# Binding the hydrophobic face of a Streptomyces cupin

The binder covers a largely hydrophobic surface on a cupin domain-containing protein from Streptomyces. Strands rich in valine, leucine and isoleucine form its floor, with an aromatic patch at one end and loops and charged residues around the rim. The binder, an 82-residue miniprotein, lays helices 1 and 3 across it.

Target sequence: MTASADGPAARARRAAGPVRKFGRPLAEGVTLNDLVLPRAIGKDMPFTLNTAVVEAGAELPLHSHPQHEIWVVSTGRGVLVRGEETFPIGEGDVVLFESGIEHHLTNTGADELRLVSVYWGDTC

Starting binder: GRRRREEREEIKEIIRPLIGIIDYLIDEQRAEGEDGEEEIEEDAEELEEIAERFERADDDDDAEEVLIILLKLLAKVIKRQS

Backbone model:
Amino acid sequence: MTASADGPAARARRAAGPVRKFGRPLAEGVTLNDLVLPRAIGKDMPFTLNTAVVEAGAELPLHSHPQHEIWVVSTGRGVLVRGEETFPIGEGDVVLFESGIEHHLTNTGADELRLVSVYWGDTC
Amino acid sequence: GRRRREEREEIKEIIRPLIGIIDYLIDEQRAEGEDGEEEIEEDAEELEEIAERFERADDDDDAEEVLIILLKLLAKVIKRQS
Repeated sequence: MTASADGPAARARRAAGPVRKFGRPLAEGVTLNDLVLPRAIGKDMPFTLNTAVVEAGAELPLHSHPQHEIWVVSTGRGVLVRGEETFPIGEGDVVLFESGIEHHLTNTGADELRLVSVYWGDTC
Repeated sequence: GRRRREEREEIKEIIRPLIGIIDYLIDEQRAEGEDGEEEIEEDAEELEEIAERFERADDDDDAEEVLIILLKLLAKVIKRQS
């Protein structure tokens, strides 16, 4: 057996299946992966699904948008500022953002923080 | 009231397609995963339970709870792919 079967990048591509299209930088140390869903499970989904990877020590900068958004932390931990609240989040946590609320995330762990983002709330 | 009704309707419209996405991801894992089949089948069973709960729930509080547990399952399924 060869070492080529176990690279993190190769494993991540296989695990993601056909839905992961490409990553793009969102900020220093933060990559957003757009998830393009296969036609077989429907077109014109009423939401957008992304994953984000935040490197150790990196920050997803303060921002807001009109869409409602939900994060699910799949790996890692960090400190979230949502509006005027500041609190820790970690693996398995679900966080809701109402339309327009500012939010900022810092990865306070030693490893990557990964999250799944679902957002919606524009015109149908 | 009125404010909760609109949010409840939006949440319900998200739940059904999200179930479909998770079902699709589990199927991909079945096709590719030669290890961890027991964990994959446990997730499939959990998804079925969540789907059945959704079909019975028509209350705003229940819909939000269904969405939350569904999203937690999604995170678990995605983590296995890493």

All structures and binding effects here are computed, and none has been tested experimentally. Swaps always refer to the binder, and each variant is built from and compared with the running best, initially the starting design.

## The rim and the strand floor

Does P17A/E32R/S82G make binding tighter, looser or the same?

Prediction: Much looser, with no reliable placement on the target. Binder Pro17 in helix 1 originally rests against target Met45, Pro46 and Phe47, while binder Glu32 and the terminal Ser82 have no steady partners. The swaps' effects cannot be separated here.

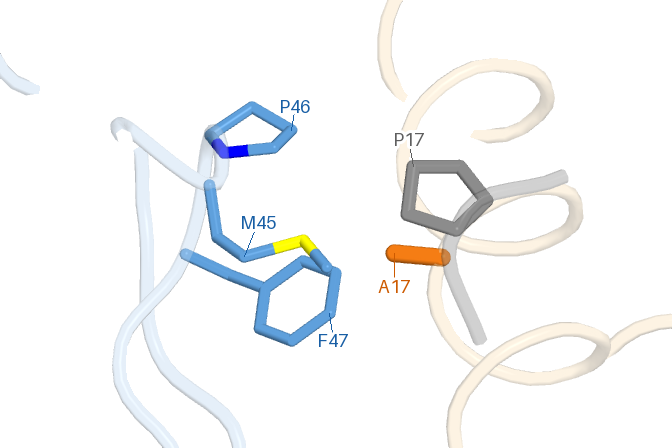
P17A overlaid near target Met45, Pro46 and Phe47, with the old side chain gray, the new one orange and target residues blue. Only one of the repeated predictions is pictured each time, with dashes for its possible hydrogen bonds; some don't hold up in repeat predictions, and the text doesn't count them.

Gain, loss or no change from E32K?

Prediction: A large loss, leaving no dependable pose. Binder Glu32 in helix 1 makes no lasting target contact, so contacts do not explain this. Reversing its charge near the target's arginine-bearing rim may be unfavorable, which would also fit E32R.

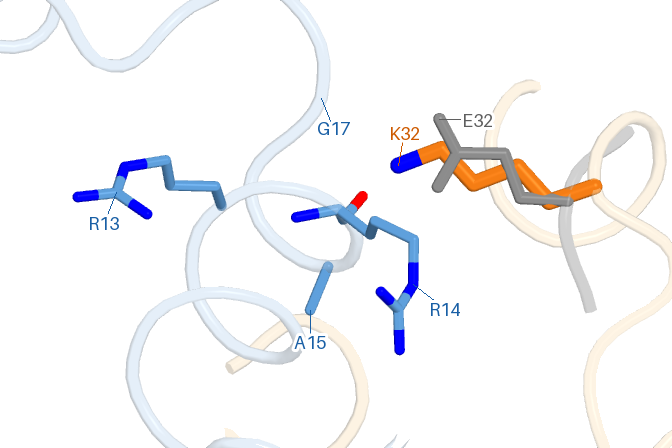
E32K overlaid near target Arg13, Arg14, Ala15 and Gly17.

Does L71I/K72Q/A75Y undermine what the running best does well?

Prediction: Yes, severely, and the pose becomes uncertain. In helix 3, Leu71 originally meets target Ile70 and Val118, Lys72 meets target Val94, and Ala75 meets target Val72. Tyrosine may overfill the alanine's space, though its effect is not isolated.

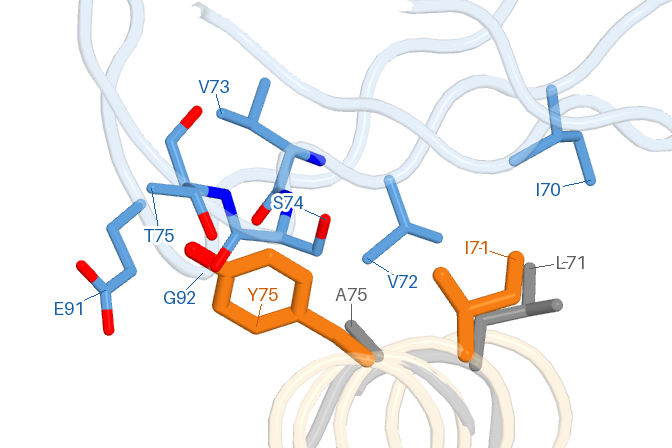
L71I and A75Y overlaid near target Ile70, Val72 and Ser74.

What is the verdict on E28Y: tighter, looser or the same?

Prediction: Much looser, with no convincing complex. Binder Glu28 in helix 1 lies against target Pro18, and this loop may accommodate a flexible acid more readily than a bulky ring.

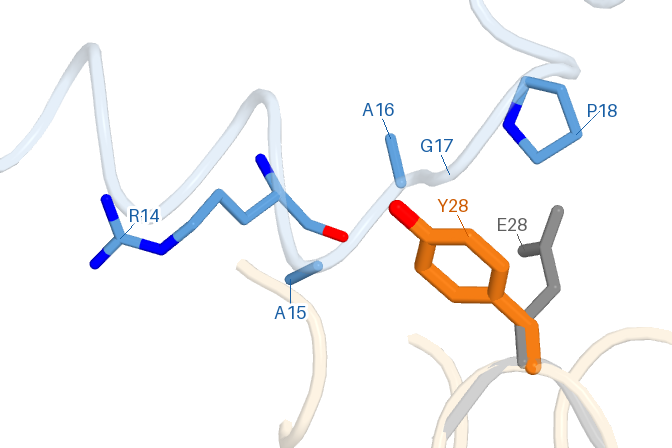
E28Y overlaid near target Arg14, Gly17 and Pro18.

## Helix 1 and the aromatic patch

Is P17G a gain, a loss or no change?

Prediction: A gain, and Gly17 joins the running best. Where proline presses on target Met45, Pro46 and Phe47, glycine only grazes Met45 and Phe47. Since contact shrinks, the benefit may come from the backbone, as proline cannot donate a helical hydrogen bond.

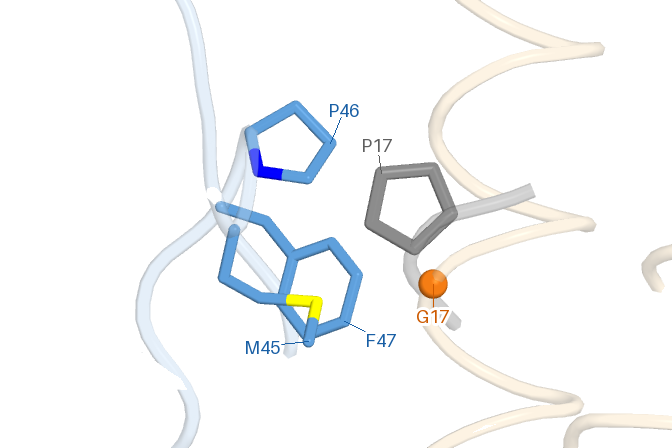
P17G beside target Met45, Pro46 and Phe47.

Does I14Y undercut the running best?

Prediction: Yes, badly. Binder Ile14 sits against target Phe47 and Trp120. With tyrosine the binder shifts, and the new side chain meets target Leu35, Leu49, Asn50 and Thr51 and hydrogen-bonds to the backbone of Asn33. Binder Leu18, Ile21 and Tyr24 lose contacts, suggesting that the ring is too large for the original fit.

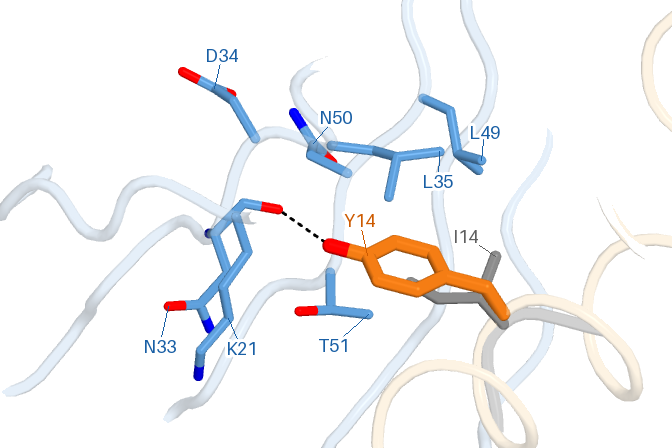
I14Y with target Asn33, Leu35, Leu49 and Thr51.

Tighter, looser or the same with R4D/I14L/L71A?

Prediction: Looser. Binder Leu14 keeps target Phe47 and Trp120 and adds Val118, while position 4 stays out of steady contact. Binder Ala71 scarcely reaches target Ile70 and Val72, which leucine covers, so lost hydrophobic packing is a plausible cause.

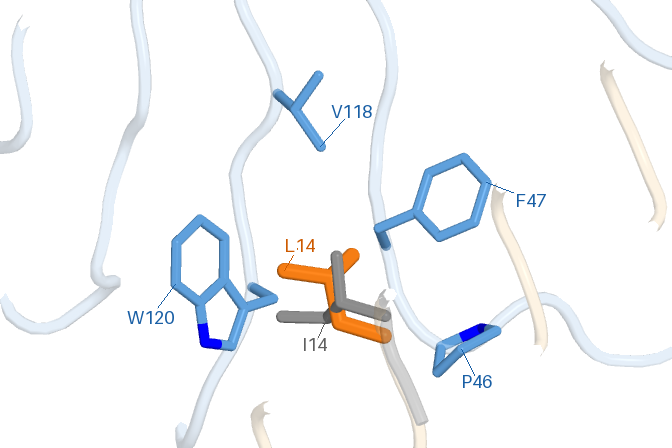
I14L beside target Phe47, Val118 and Trp120.

## Both helices across the face

Gain, loss or no change from E10N/Y24W/L71V/A75L?

Prediction: A large loss, with no trustworthy pose. Beforehand, binder Glu10 brushes target Trp120, binder Tyr24 lies on target Pro38 and Ile41, and binder Leu71 and Ala75 together cover target Ile70, Val72 and Ser74. Resizing so many side chains may spoil the fit of both helices.

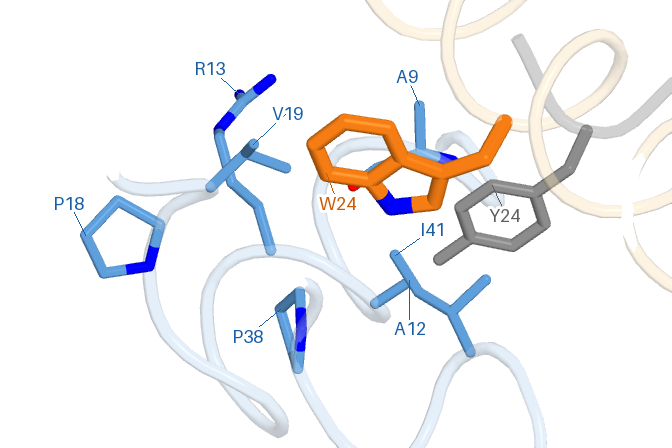
Y24W among target Arg13, Val19, Pro38 and Ile41.

Does L25M/I68L/I69L/S82P undermine the running best?

Prediction: No, it builds on it, and all four swaps carry forward. Binder Met25 and Leu68 retain target Val19 and Val94 respectively, position 69 still has no steady partner, and Pro82 skims target Lys21. Elsewhere, binder Ile78 gains target Leu35, while binder Ile21 gives up target Met45 and Phe47. The helices may settle better, but no single swap can take credit.

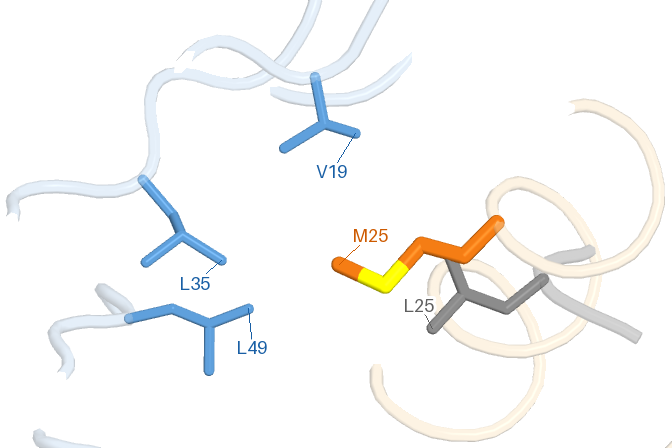
L25M beside target Val19, Leu35 and Leu49.

Does I14V leave binding tighter, looser or the same?

Prediction: Looser. Valine still meets target Phe47 and Trp120 but loses Pro46, and the backbone of binder Gln81 loses its hydrogen bond to target Lys21. Valine probably fills the aromatic patch less fully than isoleucine.

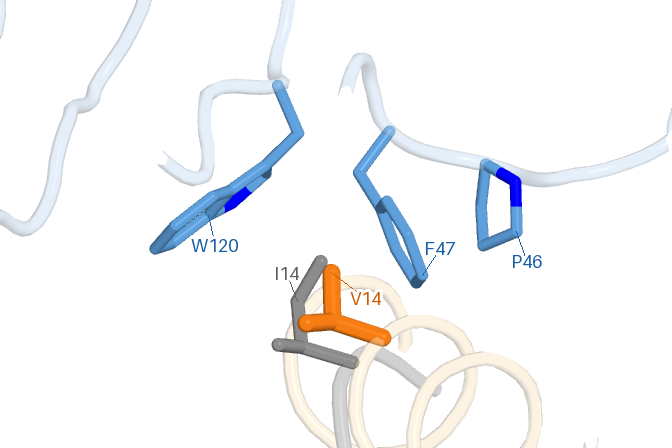
I14V beside target Pro46, Phe47 and Trp120.

Is E7R/E10M/I14L a gain, a loss or no change?

Prediction: A gain, and all three swaps enter the running best. Binder Met10 settles against target Trp120, which glutamate only brushes. Binder Leu14 holds target Phe47 and Trp120 but not Pro46, and position 7 remains without a steady contact. Flexible, nonpolar methionine suits a tryptophan ring and may explain the gain, though it is not tested alone.

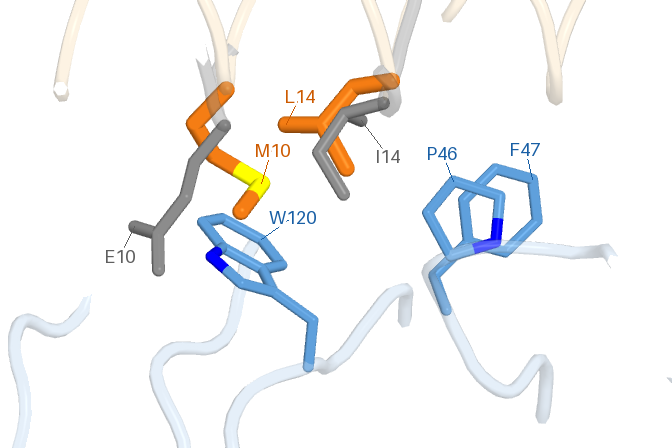
I14L and E10M beside target Pro46, Phe47 and Trp120.

Does E28A/L71E/L74G undermine the existing interface?

Prediction: Yes, severely, and no clear pose emerges. Binder Glu28 had hydrogen-bonded to the backbone of target Val19, while binder Leu71 covered target Ile70 and Val72 and binder Leu74 covered target Val116. Removing these side chains and putting a charge on the hydrophobic floor is likely costly.

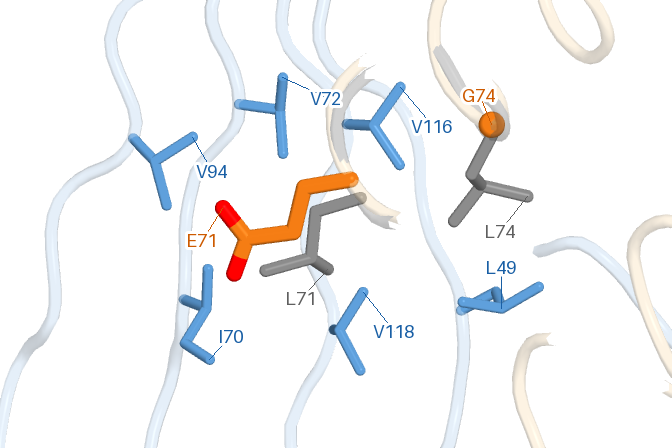
L71E and L74G overlaid near target Ile70, Val72 and Val116.

What is the verdict on L68F/L71I/I78L: tighter, looser or the same?

Prediction: Looser. All three positions keep their partners, with binder Phe68 adding target Ile70 and binder Ile71 adding target Val118. The contacts do not explain the decline, though side-chain shape may matter more here than reach.

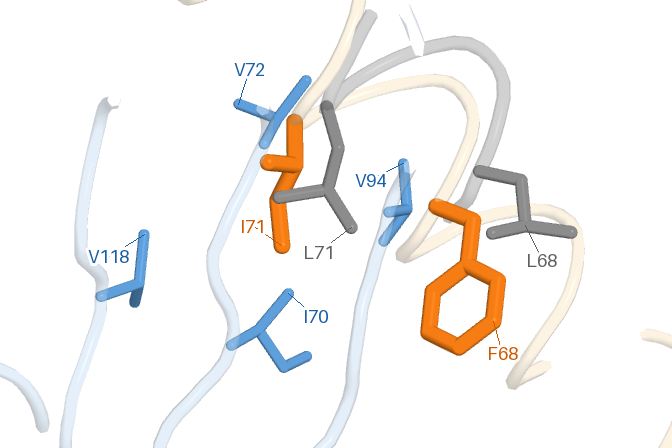
L71I and L68F beside target Ile70, Val72, Val94 and Val118.

## The middle of helix 1 and the polar edge

Gain, loss or no change from L14R/G17A/I21M?

Prediction: A large loss, and the binder moves. Its Arg14 meets target Pro46 and Phe47 but leaves Trp120, as does its Met10. Binder Ala17 drifts toward target Ala16 and Leu37, and binder Met21 adds target Val19 and Leu35. A charge at the aromatic patch may drive the displacement.

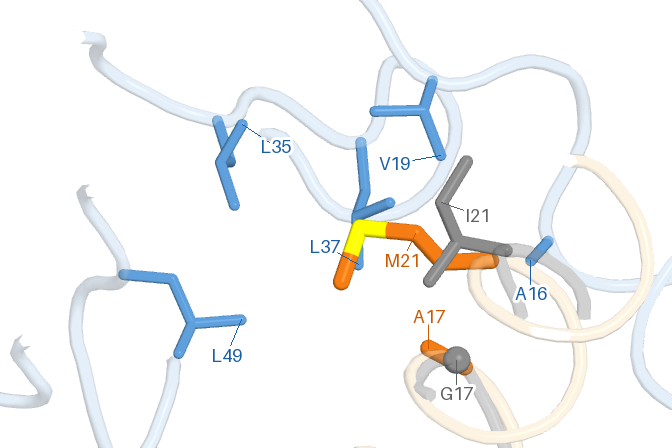
I21M and G17A with target Ala16, Val19, Leu35, Leu37 and Leu49.

Does L18W undercut what the running best does well?

Prediction: Yes, greatly, leaving the binder without a reliable placement. Its Leu18 rests on target Phe47, where there is probably too little room for tryptophan's double ring.

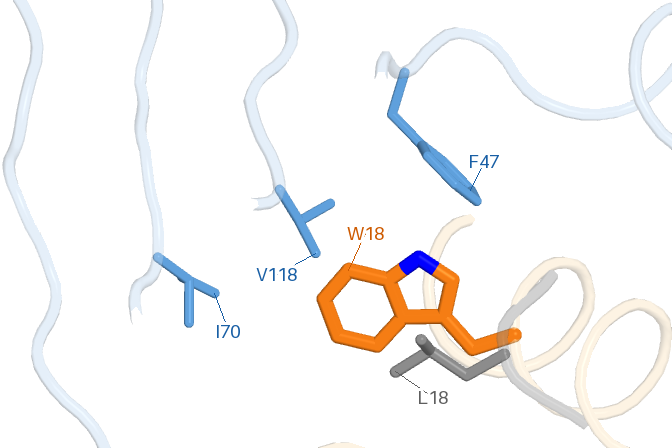
L18W overlaid near target Phe47, Ile70 and Val118.

Tighter, looser or the same with L14M/L18F/D23E?

Prediction: Looser. Binder Met14 keeps target Phe47 and Trp120, and binder Phe18 adds target Val118. However, the salt bridge from binder Asp23 to target Arg13 fades to a light touch with glutamate, and binder Leu74 loses target Val116. These losses may outweigh the added packing.

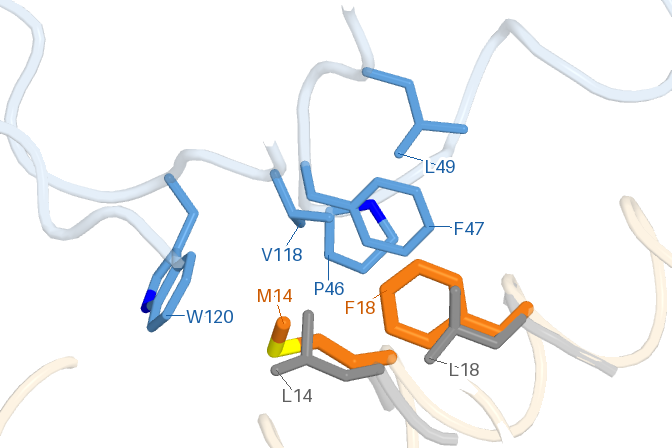
L14M and L18F beside target Phe47, Val118 and Trp120.

Is E13P/E28Q/K72M/P82A a gain, a loss or no change?

Prediction: A loss. Binder Gln28 lacks glutamate's hydrogen bond to the target Val19 backbone, binder Met72 leaves target Val94, and binder Ala82 loses a backbone hydrogen bond to target Lys21. Binder Pro13 still meets target Pro46 but may strain helix 1. New polar contacts from binder Arg3 and Arg7 apparently do not compensate.

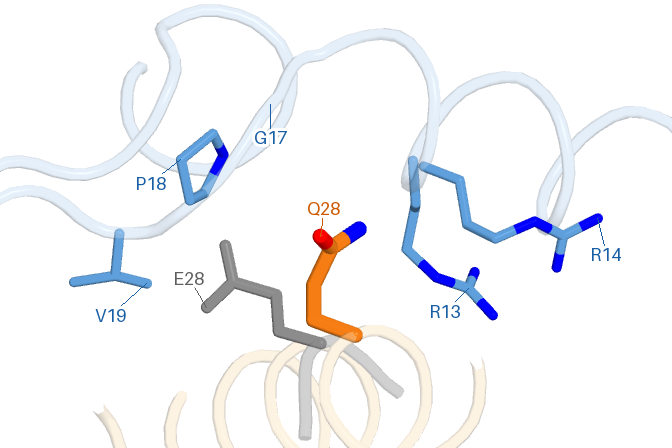
E28Q near target Arg13, Arg14, Pro18 and Val19.

## The whole interface

The best design overall carries E7R/E10M/I14L/P17G/L25M/I68L/I69L/S82P and is predicted to bind far better than the start.

Final binder: GRRRRERREMIKELIRGLIGIIDYMIDEQRAEGEDGEEEIEEDAEELEEIAERFERADDDDDAEEVLLLLLKLLAKVIKRQP

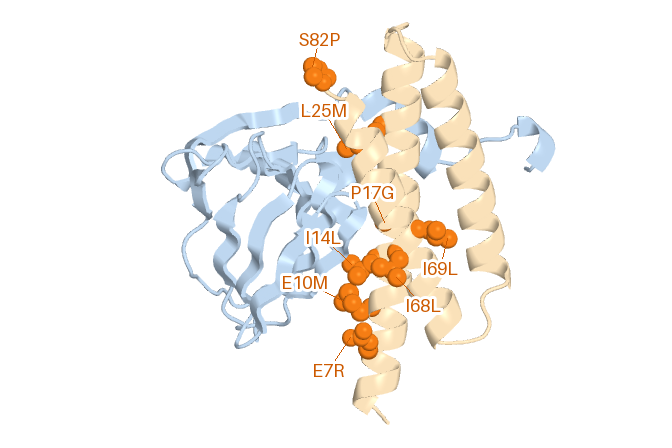
The final complex, with the target pale blue, the binder pale orange and side chains that differ from the start as orange spheres.

On binder helix 1, the predictions favor medium-sized nonpolar side chains: Met10, Leu14 and Leu18 around target Phe47 and Trp120, Ile21 on target Leu37 and Leu49, and Met25 on target Val19. Glycine is preferred to proline at position 17. On helix 3, they favor Leu68, Leu71, Leu74, a small Ala75 and Ile78 over the target's hydrophobic strands.

At the rim, they favor polar partners. Binder Asp23 and Asp27 pair with target Arg13, binder Tyr24 and Glu28 hydrogen-bond to the target's loop backbone, and binder Lys79 pairs with target Glu91.

The predictions disfavor large rings at binder positions 14, 18 and 28, valine at 14 and a positive charge at 32. Every variant replacing binder Leu71 also fares worse, although always alongside other swaps.